# Designing a nanobody against phosphoribosyl-AMP cyclohydrolase

Target, phosphoribosyl-AMP cyclohydrolase: MVELNFEKSVDGLLPAVVQDYVSGEVLMLAYINKLSWEKTLETGQAHYWSRSRNSLWLKGESSGNVQVIHDILVDCDSDTVVFKVDQIGDAACHTGHRSCFFRRVHQGELVVEGKPLFDPAQVYGSK

Starting nanobody, numbered sequentially along the chain: QVQLQESGGGLVQAGGSLRLSCAASGTFYFIGEMGWYRQAPGKERELVASINNLGYAKYADSVKGRFTISRDNAKNTVYLQMNSLKPEDTAVYYCAVTYRPRGRPDGEYEYWGQGTQVTVSS

Every structure and every change in binding described here is a prediction, not a measurement.

## The binder's CDR2 and CDR3 loops

What happens with Y56T+R100T, one substitution in each loop? The variant scores far below the starting design. The binder's Tyr56 lies against target Met1 and Glu42 and hydrogen-bonds to the latter, while its Arg100 rests on target Val68 and Ile88. Threonine may be too short for either job, but the variant cannot be placed reliably on the target, so its contacts are unknown.

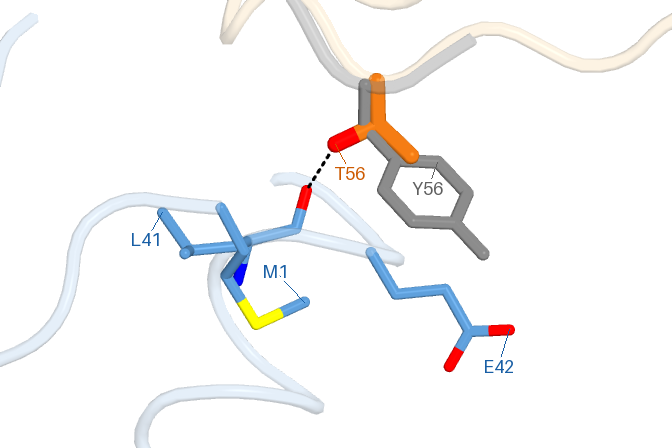
Y56T beside target Met1, Leu41 and Glu42, with the old side chain in gray, the new one in orange and target residues in blue. Here and below, any dashes link polar atoms that lie close in one sampled model; some don't hold up in repeat predictions, and the text doesn't count them.

Does R104Q+E110R in CDR3 make a difference? Predicted binding is about the same, and the parent sequence, the best design so far, is kept. Binder residue 104 only grazes target Ile88 as either arginine or glutamine, and residue 110 has no lasting contact with either charge. Both seem peripheral.

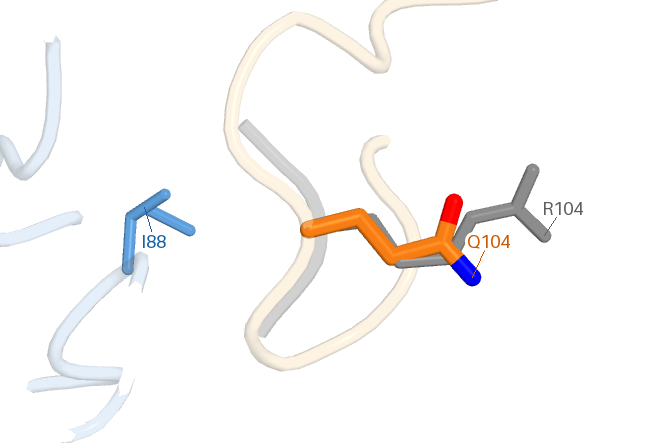
R104Q near target Ile88.

How does L54V+R100I fare? It brings a large predicted loss. The binder's Leu54 sits in a hydrophobic patch formed by target Leu41, Ile69 and Ile72. Valine has less reach, and isoleucine lacks the length and charge of Arg100. With no dependable model of the complex, neither substitution can be singled out.

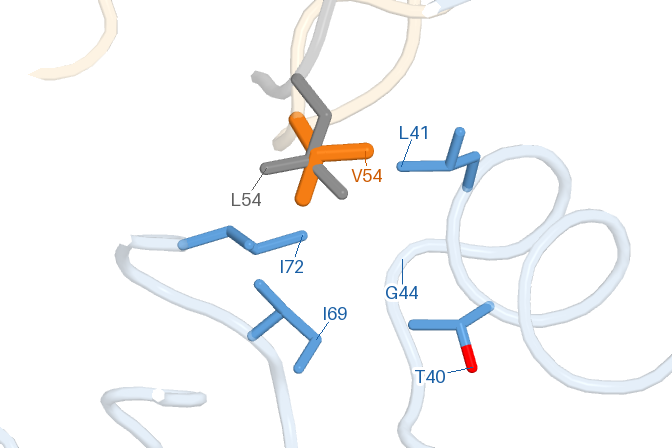
L54V among target Leu41, Ile69 and Ile72.

What about N52F+N53S, at neighboring CDR2 positions? This pair is predicted to weaken binding. The binder's Asn52 hydrogen-bonds to the target backbone at helical Leu41 and Glu42, and Asn53 to the backbone of Ile69 in a strand. Phe52 instead leans on target Glu42 and Thr43, while Ser53 merely brushes Thr43 and Gly44.

The binder also shifts. Its Tyr29, Phe30 and Leu54 pick up target Ile88, Gln45 and Gly44, respectively, but Phe30 leaves His70, Leu54 leaves Ile72 and Arg102 leaves Val22. The asparagines' hydrogen bonds probably help hold the loop in register.

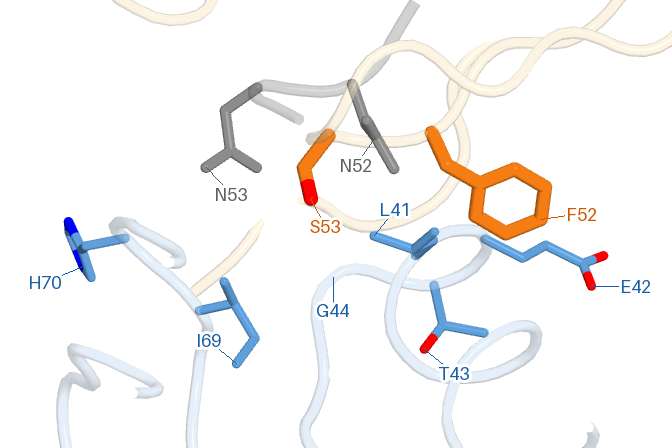
N52F+N53S with target Leu41 to Gly44, Ile69 and His70.

What follows from N53K+L54F? The variant scores below the parent sequence. The binder's Lys53 bonds to the backbone of target His70 instead of Ile69. Phe54 keeps leucine's three target partners and adds Gly44. Touching more is evidently not enough: the ring may fit less comfortably, or the flexible lysine may be a poorer anchor.

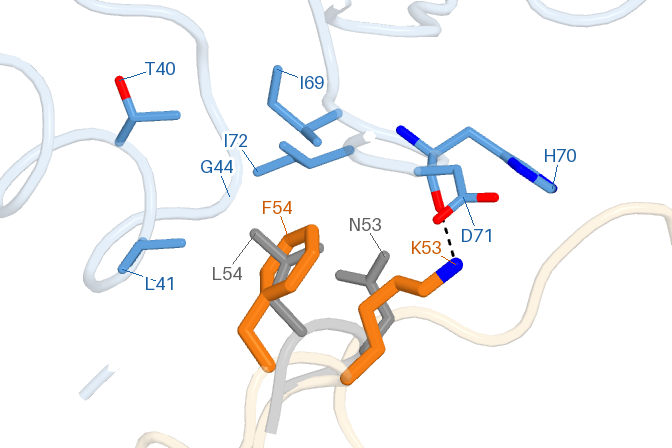
N53K+L54F with target Leu41, Gly44, Ile69, His70 and Ile72.

## Positions across the three binding loops

What does G32P+Y56W do in CDR1 and CDR2? It gives a predicted gain and becomes the parent sequence. The binder's Trp56 gives up tyrosine's hydrogen bond to target Glu42, but still covers Met1 and Glu42 and now reaches Leu41. Its broader ring plausibly buries more nonpolar surface. Binder Arg102 also gains contact with target Tyr21. Residue 32 has no stable contact before or after, though proline could stiffen CDR1, so the credit cannot be divided.

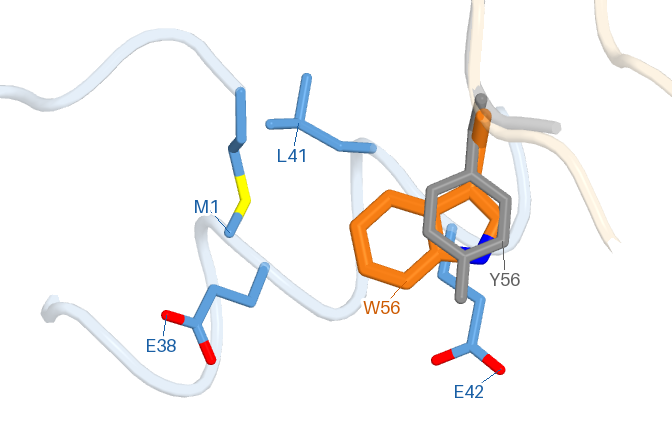
Y56W beside target Met1, Glu38, Leu41 and Glu42.

How does the design respond to N52D+P101T? Binding is predicted to weaken sharply, and no trustworthy complex emerges. At binder position 52, aspartate cannot donate hydrogen bonds as asparagine does, and it would bring negative charge close to target Glu42. The binder's Pro101 only skims target Asp86, so the change at 52 is the likelier cause, although it is not tested alone.

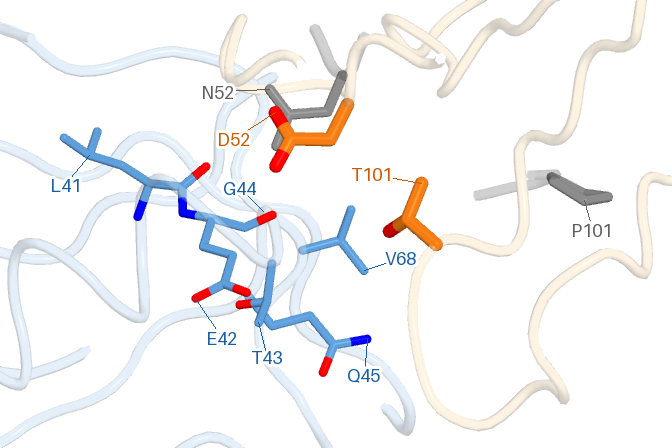
N52D+P101T laid onto the parent sequence's pose, with target Leu41 to Gln45 and Val68.

Where does Y29H+P101K land? It scores above the parent sequence, and both substitutions are carried forward. Neither tyrosine nor histidine at binder position 29 holds a contact, and Lys101 stays as marginal to target Asp86 as proline was. The contacts do not explain the gain.

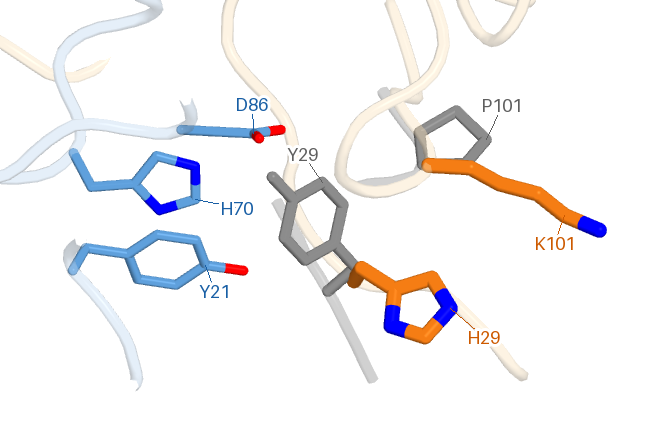
Y29H+P101K near target Tyr21, His70 and Asp86.

What comes of two conservative substitutions, F30Y+K101R? The result is a large predicted loss. Like phenylalanine, the binder's Tyr30 rests on target Val68 and His70, and it adds a hydrogen bond to the Ile69 backbone. Arg101 remains at the fringe of target Asp86. The new hydroxyl might be costly to bury, or might compete with binder Asn53 for Ile69, but the contacts show no clear cause.

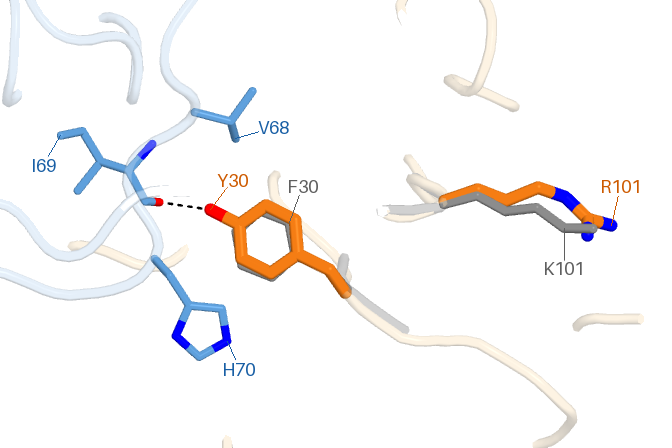
F30Y+K101R, with target Val68, Ile69 and His70 drawn.

What if CDR2 carries N52R+W56Y? This variant falls far below the parent sequence, and its position on the target is uncertain. Tyrosine at binder position 56 forgoes tryptophan's reach to target Leu41, yet the starting design docks with it. That points toward Arg52, which is probably too long for the space where asparagine meets the backbone of target Leu41 and Glu42.

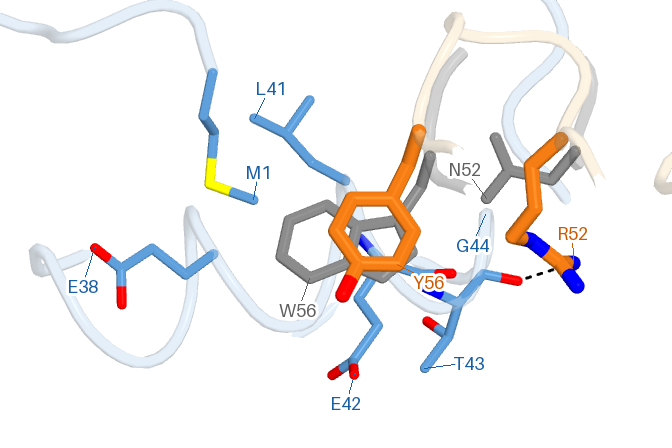
N52R+W56Y with target Met1, Glu38 and Leu41 to Gly44.

## The CDR3 tip and the CDR2 turn

What is the effect of G103K+R104H at the tip of CDR3? A large loss is predicted. The binder's Gly103 uses its backbone to hydrogen-bond to target Asp86. Lys103 only rests against Asp86, and it forms a salt bridge with target Asp20 while approaching the like-charged Arg98. His104 goes beyond arginine's light touch on target Ile88 and hydrogen-bonds to Asp86 and Asp90.

Meanwhile, binder Arg100 loses target Val68, and Arg102 loses Tyr21 and Val22. The new polar contacts seem to come at the expense of the loop's original fit.

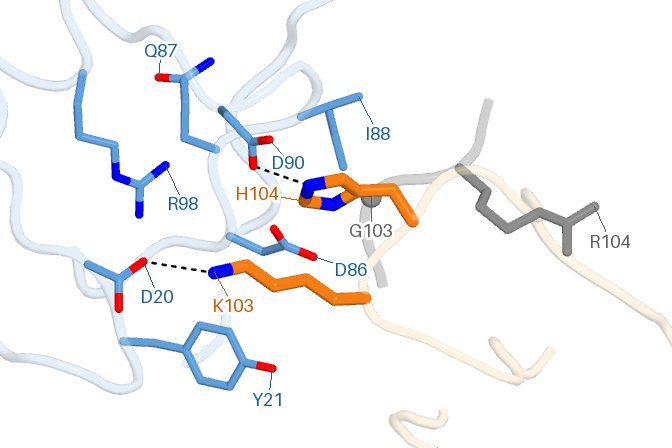
G103K+R104H with target Asp20, Asp86, Asp90 and Arg98, the old binder laid onto the new pose.

How does N53K+G103E compare with the parent sequence? It scores far lower and yields no reliable docking. The parent's Asn53 bonds to the backbone of target Ile69, and its Gly103 to Asp86. Glutamate would put a negative charge beside that aspartate. Since lysine does poorly at 103 too, lack of room may matter more than charge, though N53K could share the blame.

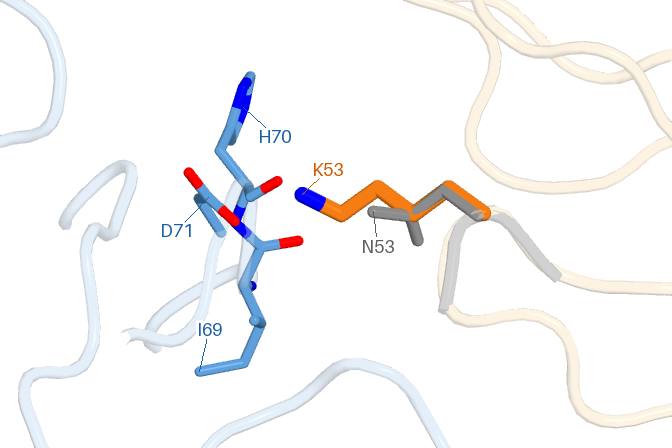
N53K laid onto the parent sequence's pose, beside target Ile69, His70 and Asp71.

And L54Q+R104L? The pair is predicted to weaken binding greatly. The binder's Gln54 still meets target Ile69 and Ile72 but loses Leu41, and it puts a polar amide in a hydrophobic patch. Leu104, like arginine, hardly reaches target Ile88. Position 54 is therefore the likelier source of the loss.

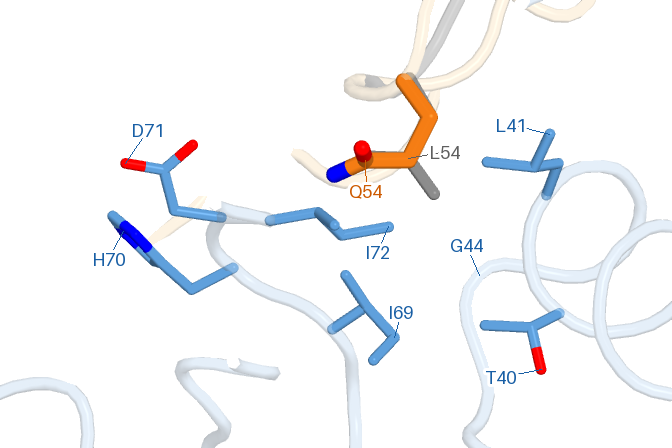
L54Q among target Leu41, Gly44, Ile69 and Ile72.

What does N52T+R104Y bring? It brings a steep predicted loss. The binder's Thr52 only brushes target Leu41 and Glu42, without asparagine's backbone hydrogen bonds, while Tyr104 stays at the edge of target Ile88. Being small and polar seems insufficient at 52, where the length and geometry of the amide probably matter.

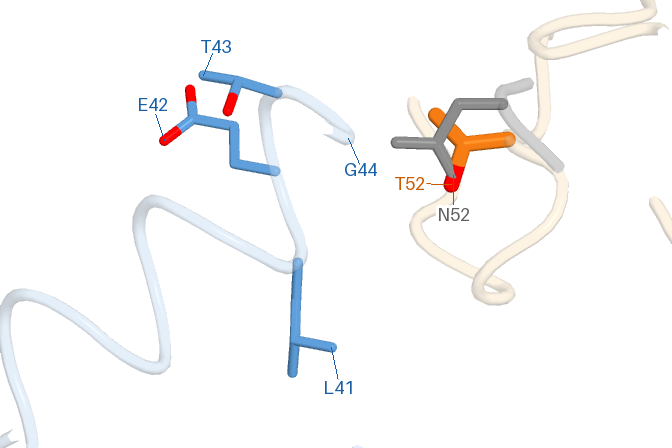
N52T beside target Leu41, Glu42, Thr43 and Gly44.

## The aromatic positions of CDR2 and CDR3

How does L54F+W56Y perform? It scores below the parent sequence. The binder's Phe54 again adds target Gly44 to leucine's contacts, but neighboring Asn53 loses its bond to the Ile69 backbone. Tyr56 hydrogen-bonds to target Glu42 and lies against it, while giving up tryptophan's contacts with Met1 and Leu41. Both crowding at 54 and reduced coverage at 56 could contribute.

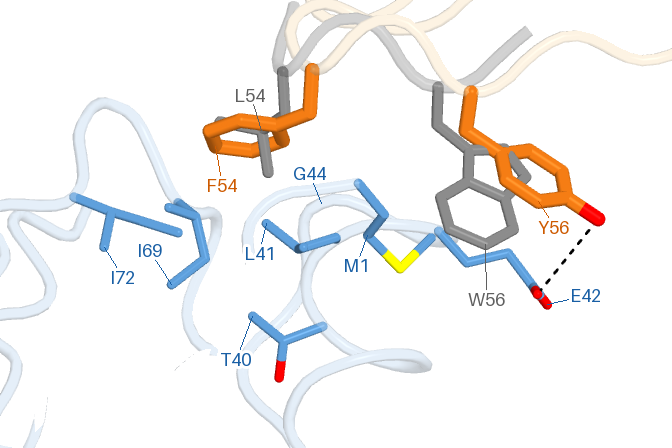
L54F+W56Y with target Met1, Leu41, Glu42, Gly44, Ile69 and Ile72.

What happens when Y99E+Y109Q replaces two CDR3 tyrosines? The variant is predicted to strengthen binding and becomes the parent sequence. Neither binder position has a persistent target contact before or after, so contacts offer no explanation. An indirect effect on loop shape is possible.

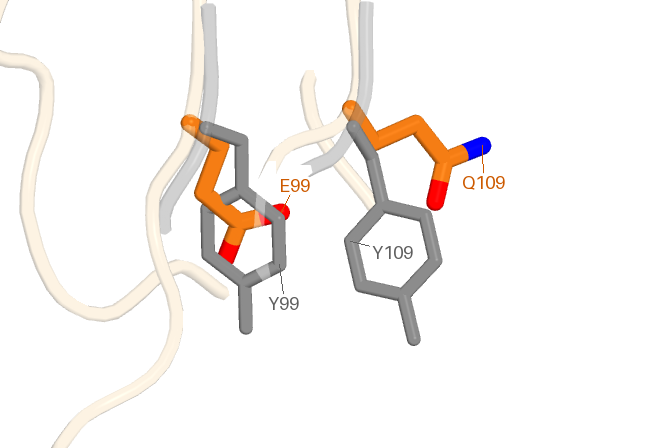
Y99E+Y109Q, with no target residue close enough to be drawn.

## The whole interface

The best design overall carries Y29H+G32P+Y56W+Y99E+P101K+Y109Q. It scores far above the starting nanobody, and its interface is modelled with confidence.

Final sequence: QVQLQESGGGLVQAGGSLRLSCAASGTFHFIPEMGWYRQAPGKERELVASINNLGWAKYADSVKGRFTISRDNAKNTVYLQMNSLKPEDTAVYYCAVTERKRGRPDGEQEYWGQGTQVTVSS

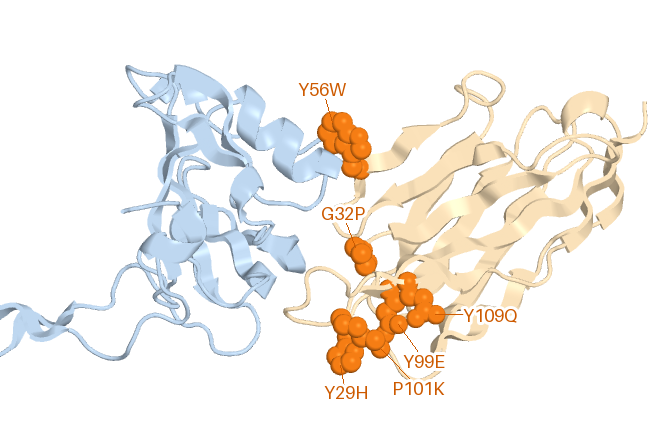
The final complex, with the target in pale blue, the binder in pale orange and the side chains that differ from the start as orange spheres.

In CDR2, the predictions favor compact amides that bond to the target backbone: Asn52 to Leu41 and Glu42, and Asn53 to Ile69 and, in the final model, His70. They favor a medium aliphatic side chain, Leu54, against target Leu41, Ile69 and Ile72, and a broad aromatic one, Trp56, over Met1, Leu41 and Glu42. In CDR1, Phe30 covers target Val68 and His70.

In CDR3, the favored design keeps two long arginines. Arg100 lies on target Val68, while Arg102 forms a salt bridge with Asp20 and rests on Tyr21 and Val22, despite the nearby positive Arg98. Position 102 is never varied, so its role is inferred from contacts alone. Gly103 offers its backbone to target Asp86 and Gly89, and Pro105 sits against Ile88.

Because substitutions come in pairs, single-position advice is tentative. The predictions argue against replacing either asparagine, making binder residue 54 shorter, bulkier or polar, shortening Arg100, adding a hydroxyl to Phe30, or putting a charged side chain at 103. They favor preserving these anchors over adding hydrogen bonds, and exploring peripheral positions such as 29, 32, 99, 101 and 109, where changes accompany predicted gains without making new direct contacts.